A phenylalanine, set beside a histidine in a surface loop, was the landmark of this site on a DUF2442 domain-containing protein from Coriobacteriia. The binder was a nanobody, numbered here sequentially along its chain. Nothing was measured at the bench: every structure and every effect on binding came from a model.

The target sequence: MEFEYVPAVVQAVAGPNKTVFAYFSDGKITQIDIKPKISRGGVFAALEDDSFFANALTVLNGTVAWDVSGHFDPSNCIDVDPYVVYEAPIAADPLVDAAA

The starting nanobody: QVQLVESGGGLVQAGDSLRLSCAASGRTFKINAMGWFRQAPGKERERVASIRWDDGDTDYADSVKGRFTISRDNAKRTLYLQMNTLKPEDTAVYYCAARIAGLGTYWGQGTQVTVSS

Here is the predicted structure of the unmutated complex.
């Protein structure tokens, strides 16, 4: 099924211990662990800062991203390959009580 | 749960002004940034203007610079877009977006702005 309907991330929520819950357009929710990327350094090293990890988290380029400028700028962000995010462990919706 | 509700859209003539509002409601949360986006039929959604919540720094799309002004009211948790000298090309559904600390980005339902020539 190779259609234009490839799932995109539509929402990202910070989880515990440097994880992110990603909500996909097909309804799948995954929880990706960012610690391995932080440990390898490079652009992801900035995510060691707990405030930046939580405050900059967004969706850009159809995937989990951190908005460096604060202006929703897809050309100035730290992002994760959406395939890697999609293949992360499936998770329950962390916002269930917020939806009541 | 965070809800964003836009208002102020409508049908106007070229050269008119409109002021959009977006009220954020829900439990206590920290807003990090807000912005206005728009989508015309058959086009991709584009950023119109954005504002960082902590220092008030703004950014605008080139197509609206000098005509549109984004502003905020921290106490009311409300975002505004003053749209002056409207053109038919500004016709679109306008969406409010908010980045909330730890919760990512929330979107409003959109408000229609139609500018007739």
């Amino acid at each position: 099924m190779e259609f234009e309907y490839v799932p995109a991330v539509v929402q990202a929520v910070a989880g515990p211990n440097k994880t992110v819950f990603a909500y996909f357009s097909d309804g799948k929710i995954t929880q990706i662990d960012i610690k391995p990327k932080i440990s390898r350094g490079g652009v992801f090293a900035a995510l060691e800062d707990d405030s930046f990890f939580a405050n900059a988290l967004t969706v850009l380029n159809g995937t989990v991203a951190w908005d460096v400028s604060g202006h929703f700028d897809p050309s100035n962000c730290i992002d994760v390959d959406p395939y890697v995010v999609y293949e992360a462990p499936i998770a329950a919706d962390p916002l269930v009580d917020a939806a009541a | 749960q965070v809800q964003l509700v836009e208002s102020g859209g409508g049908l106007v003539q070229a050269g008119d002004s409109l002021r959009l509002s977006c009220a954020a409601s829900g439990r206590t949360f920290k807003i990090n940034a807000m912005g206005w986006f728009r989508q015309a039929p058959g086009k991709e959604r584009e950023r119109v203007a954005s504002i960082r919540w902590d220092d008030g720094d703004t950014d605008y799309a080139d197509s609206v610079k000098g005509r549109f002004t984004i502003s905020r009211d921290n106490a009311k948790r409300t975002l505004y877009l003053q749209m002056n000298t409207l053109k038919p090309e500004d016709t679109a559904v306008y969406y409010c977006a908010a980045r909330i600390a730890g919760l990512g980005t929330y979107w409003g339902q959109g408000t229609q702005v139609t500018v007739s020539s």

The nanobody's framework and CDR2 gathered around the target's His71 and Phe72, while CDR3 reached across to the strand running from Gln11 to Ala14. Each mutant was made from the best design so far, the incumbent, and compared with it.

The first mutant carried Asn32Thr in CDR1, where the asparagine had lain against the target's Asn55 and hydrogen-bonded to its backbone. In silico, affinity improved, and the mutant became the incumbent. Threonine kept both interactions, while the hydrogen bond to the target's Gln11 passed from the binder's Leu103 to its Tyr106. These contacts did not clearly explain the gain.

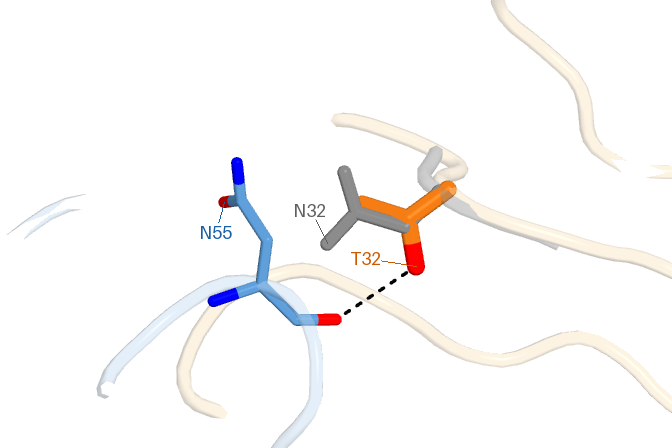
Asn32Thr beside Asn55, with the old side chain in gray, the new one in orange and target residues in blue. The close-ups each come from a single predicted structure, whose polar contacts are dashed; some don't hold up in repeat predictions, and the text doesn't count them.

Gly104Leu altered a CDR3 glycine that had made a backbone-to-backbone hydrogen bond with the target's Ala12. Per the model, the swap probably impaired recognition, and it was dropped. Leucine reached the target's Val59, but the pose shifted: the binder's Gly102 took over the bond to Ala12, and its Arg99 lost touch with Asn55 and Ala56. The loop apparently had to rearrange to admit a side chain.

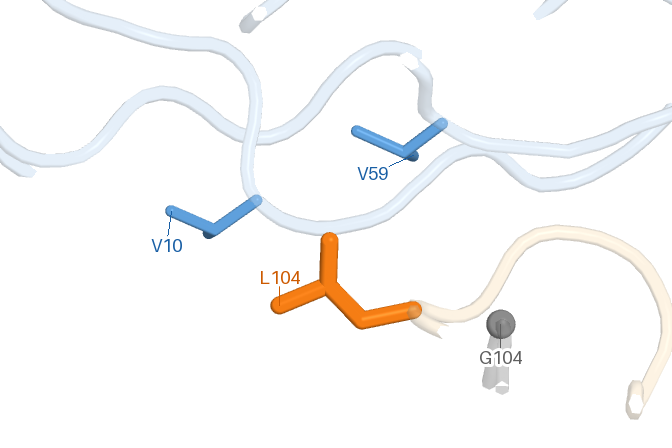
Gly104Leu near the target's Val10 and Val59, with the old binder laid onto the new pose.

Asp57Arg reversed the charge of a CDR2 residue that had hydrogen-bonded to the target's His71. In predicted standing, the mutant matched the incumbent, which stayed. The arginine only grazed His71, while the binder's Arg52 settled against that ring and gave up its bond to the backbone of Ser69. The aspartate's hydrogen bond seemed to be worth little.

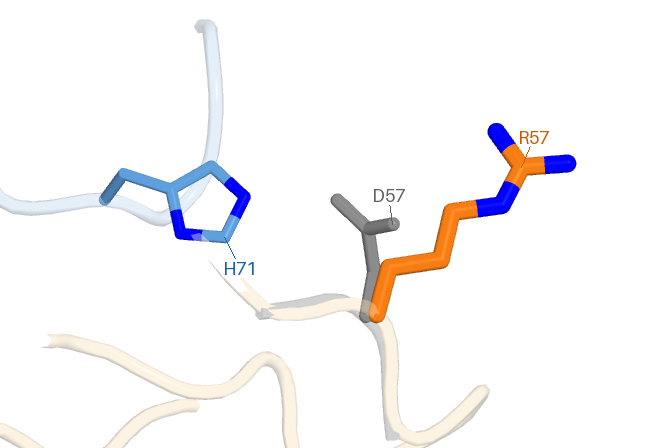
Asp57Arg beside the target's His71.

Ala101Ser added a hydroxyl to a CDR3 residue resting on the target's Asn55. The model estimated that this boosted binding, and the swap was kept. Serine preserved the packing and added a hydrogen bond to Asn55, although the binder's Tyr106 let go of Gln11. A small hydroxyl is a natural partner for an amide, which probably accounted for the gain.

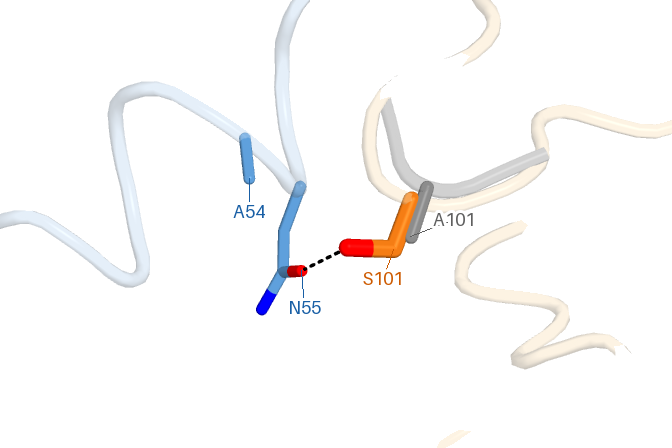
Ala101Ser with the target's Ala54 and Asn55.

Ala33Pro in CDR1 came together with Ile51Ser in CDR2. The alanine had leaned on the target's Phe72, and the isoleucine had scarcely reached His71. This form was predicted to grip far less tightly and was set aside. Proline touched Gly70 as well as Phe72, but the pose moved, and the binder's Thr32 lost Asn55 altogether. Proline may have distorted CDR1, or serine may have weakened the nanobody's core; the two could not be separated.

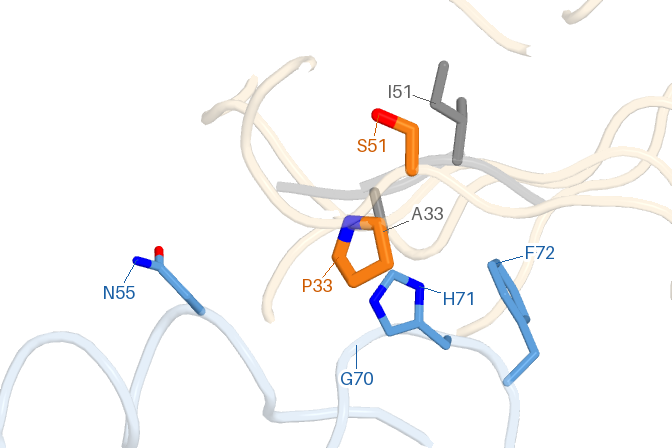
Ala33Pro and Ile51Ser with the target's Asn55, Gly70, His71 and Phe72.

Arg52Ile was paired with Leu103Phe. The CDR2 arginine had covered the target's Gly70 and His71 and bonded to the backbone of Ser69, while the CDR3 leucine had only brushed Gln11, Ala12, Val13 and Leu95. With both swaps, predicted affinity rose, and this mutant took over as incumbent. Isoleucine kept the packing without the hydrogen bond, and phenylalanine settled onto Val13 and Leu95. The binder's Ala97 also met Phe72, and its Arg99 traded a bond to Asn55 for contact with Thr58. Burying more nonpolar surface plausibly helped, though neither swap could be credited alone.

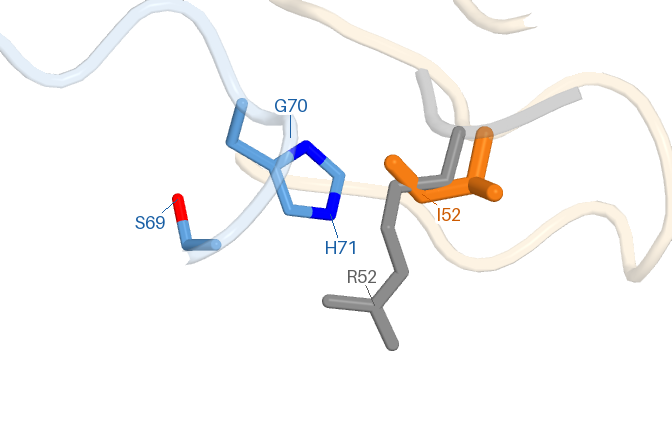
Arg52Ile with the target's Ser69, Gly70 and His71.

Gly104Trp put the largest side chain on a glycine that now lay in light contact with the target's Ala12, Leu57 and Thr58. Computed affinity declined steeply, and the incumbent stood. The model found no convincing way to seat the mutant, presumably because an indole could not fit where the loop ran so close to the target.

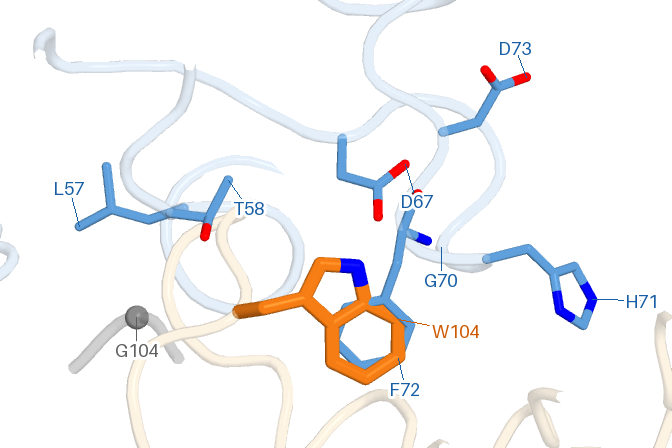
Gly104Trp laid onto the earlier design's pose, near the target's Leu57, Thr58, Asp67 and Phe72.

Arg99Pro removed a CDR3 arginine that had stretched over the target's Ala56, Thr58 and Phe72 and formed a salt bridge with Asp67. According to the model, recognition probably suffered severely, and the swap was discarded. Proline retained only Phe72. In CDR1, Thr32 lost its bond to Asn55 and Ala33 its contact with Phe72. The missing charge and reach were likely causes, perhaps compounded by proline's constraint on the backbone.

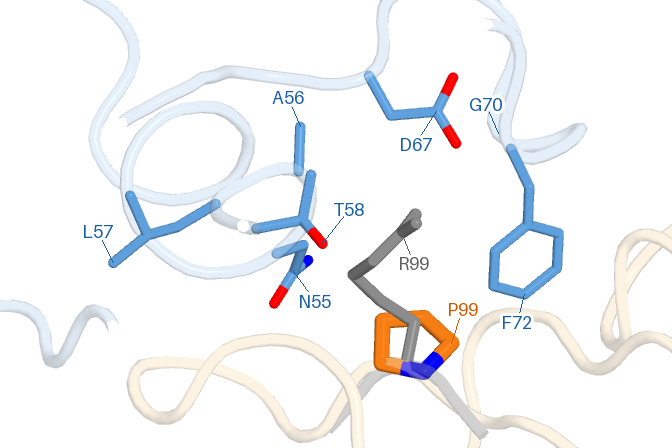
Arg99Pro among the target's Asn55, Ala56, Thr58, Asp67 and Phe72.

Ser50His and Ser101Leu replaced two hydrogen-bonding serines: one in CDR2, bonded to the target's His71 and touching Phe72, and one in CDR3, bonded to Asn55. The mutant was predicted to underperform the incumbent badly and went no further. No reliable pose emerged. Either larger side chain might have crowded a place suited to a small hydroxyl.

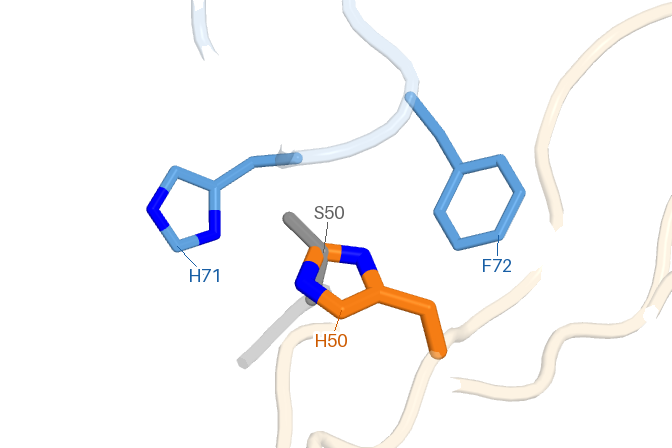
Ser50His with the target's His71 and Phe72.

Thr28Ser trimmed a CDR1 residue that had no lasting contact with the target. By the model's estimate, binding did not appreciably change, and threonine was retained. Serine likewise stayed clear of the interface, so the lost methyl probably had little to do with recognition.

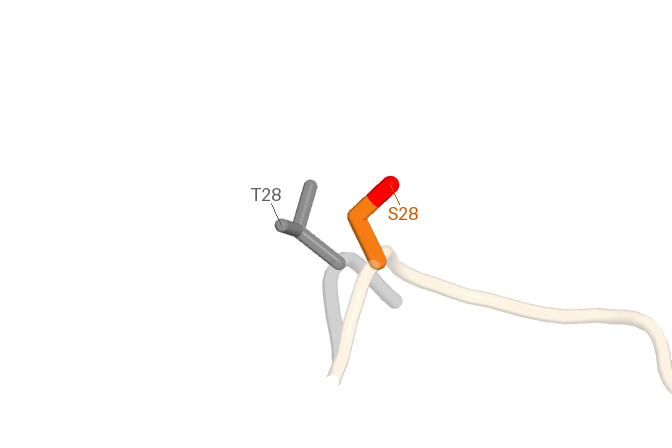
Thr28Ser, with no target residue close enough to be drawn.

Ser50Arg was combined with Thr105Ala. The serine had engaged the target's His71 and Phe72, and the CDR3 threonine had hydrogen-bonded to Thr58 while touching Phe72. This form was expected to hold the target far more loosely and was rejected. It could not be placed with confidence. Excess bulk on one side of Phe72, a missing hydroxyl on the other, or both could have been responsible.

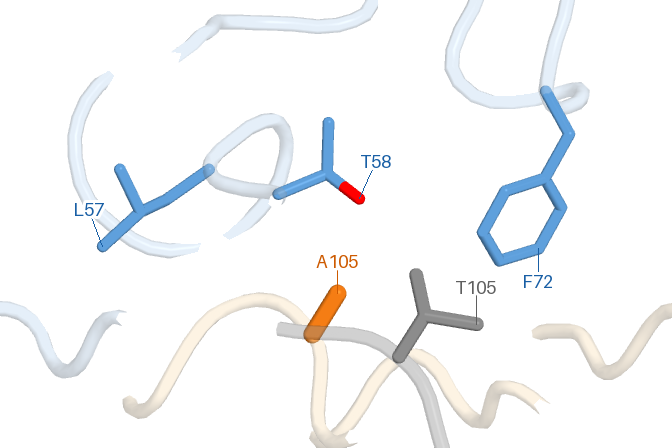
Thr105Ala with the target's Leu57, Thr58 and Phe72.

Asp57Thr revisited the aspartate bonded to the target's His71. With this swap, modelled affinity stayed about where it was, and so did the incumbent. Threonine hardly met the histidine, and the binder's Arg99 slipped off Thr58. Like arginine earlier, it suggested that neither the negative charge nor the bond was needed here.

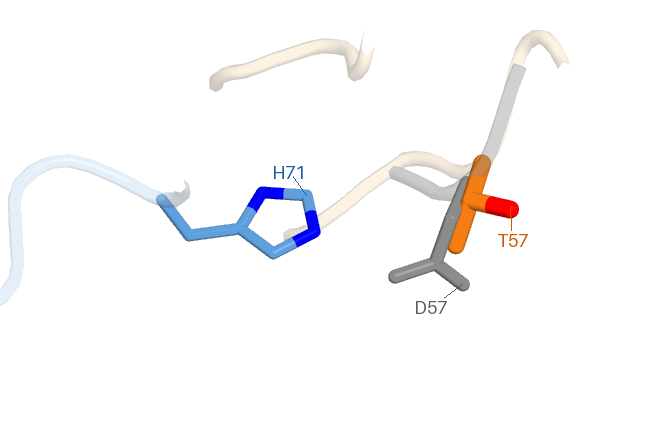
Asp57Thr beside the target's His71.

Asp59Ser and Ser101Gly shortened a CDR2 aspartate lying on the target's His71 and the serine bonded to Asn55. In silico, affinity fell far below the incumbent's, and neither swap was kept. The new serine still touched His71, but glycine only skimmed Ala54 and Asn55. The binder's Thr32 also lost its bond to Asn55, although Tyr106 regained Gln11. The loosened hold on Asn55 pointed toward the glycine without clearing its partner.

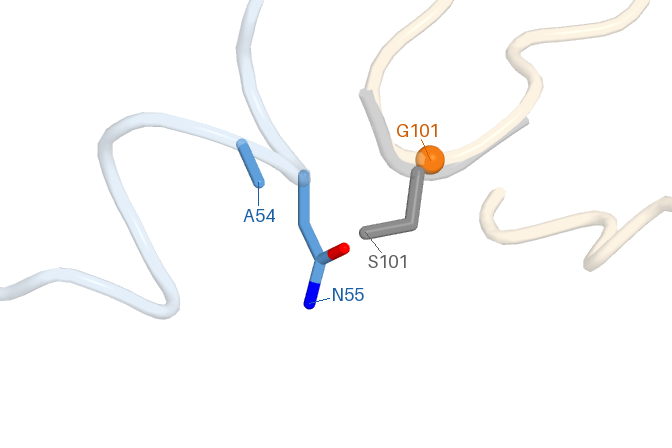
Ser101Gly with the target's Ala54 and Asn55.

Gly104Asn offered a polar side chain in place of the glycine near the target's Ala12, Leu57 and Thr58. The model indicated that recognition was probably much impaired, and glycine stayed. Asparagine made ample contact, lying against Gln11, Thr58 and Val59 and bonding to the backbone of Ala12. Yet the binder's Ala97, Arg99 and Ser101 lost their packing on Phe72, Thr58 and Asn55, respectively. As with leucine and tryptophan, a side chain here seemed to disturb the fit of the whole loop.

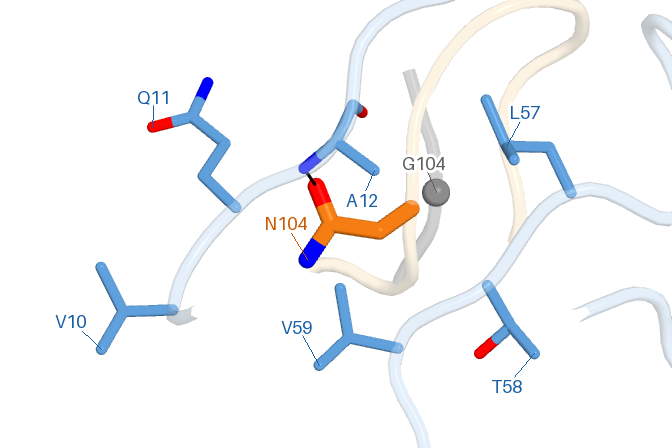
Gly104Asn with the target's Gln11, Ala12, Thr58 and Val59.

Ser50Gln came with Tyr106Phe, changing the serine at the target's His71 and Phe72 and a CDR3 tyrosine that barely reached Gln11. The pair's predicted standing was far beneath the incumbent's, and it was abandoned. Again no trustworthy pose was found. Every enlargement of the binder's Ser50 had ended this way, suggesting a cramped position, although each had a second swap alongside it.

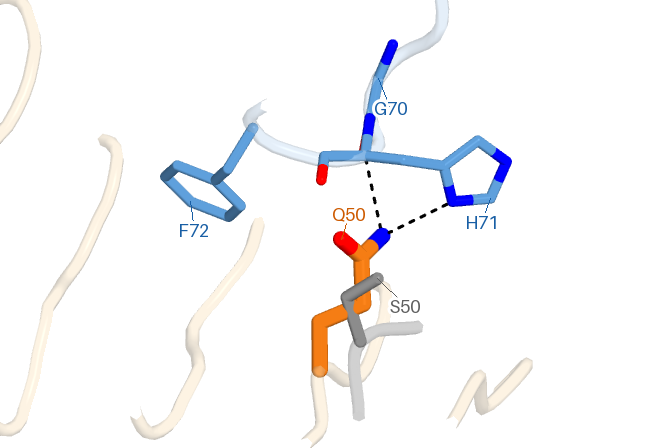
Ser50Gln with the target's Gly70, His71 and Phe72.

Thr105Gly stripped away the side chain that had linked the target's Thr58 and Phe72. The model estimated that this greatly diminished binding, and the incumbent remained. Glycine made only glancing contact with Val10, Gln11, Thr58 and Val59. The binder's Arg99 picked up contacts with Asn55, Leu57 and Gly70, but Ser101 no longer rested on Asn55. Threonine had probably anchored the loop through both its hydroxyl and its branched shape.

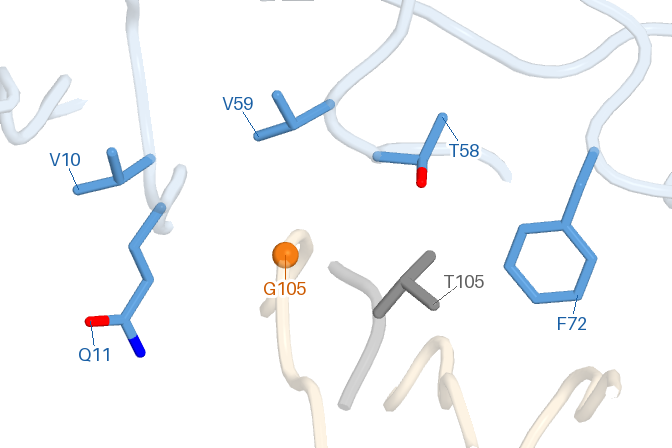
Thr105Gly with the target's Val10, Gln11, Thr58, Val59 and Phe72.

The best design overall carried Asn32Thr, Arg52Ile, Ala101Ser and Leu103Phe. It was predicted to bind far better than the starting nanobody, with a confidently modelled interface.

Its sequence: QVQLVESGGGLVQAGDSLRLSCAASGRTFKITAMGWFRQAPGKERERVASIIWDDGDTDYADSVKGRFTISRDNAKRTLYLQMNTLKPEDTAVYYCAARISGFGTYWGQGTQVTVSS

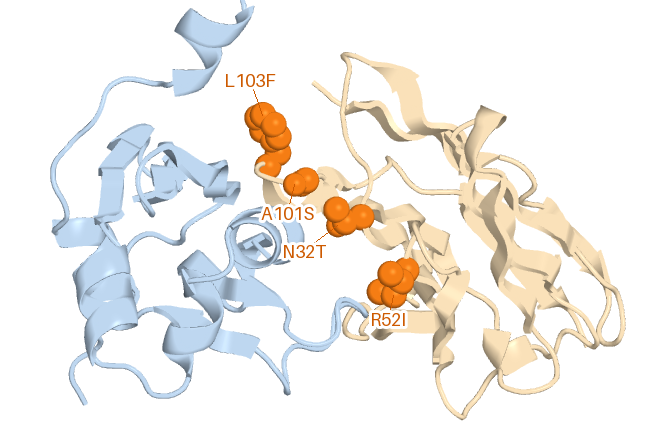
The final complex, with the target in pale blue, the binder in pale orange and the side chains that differ from the start as orange spheres.

The predictions favored a binder that enclosed the target's Phe72 with Ala33, Phe37, Ser50, Ala97, Arg99 and Thr105. The clearest needs were a long, positive side chain at binder position 99, facing Asp67, and a threonine at 105, bonded to Thr58. Small hydroxyl-bearing residues at 32 and 101 suited the target's Asn55, as serine at 50 appeared to suit His71. Nonpolar residues were favored as a pair: isoleucine at 52 over Gly70 and His71, and phenylalanine at 103 over Val13 and Leu95. Positions 28 and 57 tolerated the changes tried. The predictions argued against replacing the binder's Gly104, placing proline at 99 or glycine at 105 and, on the weaker evidence of paired swaps, against bulk at 50, leucine or glycine at 101, and proline at 33 together with serine at 51.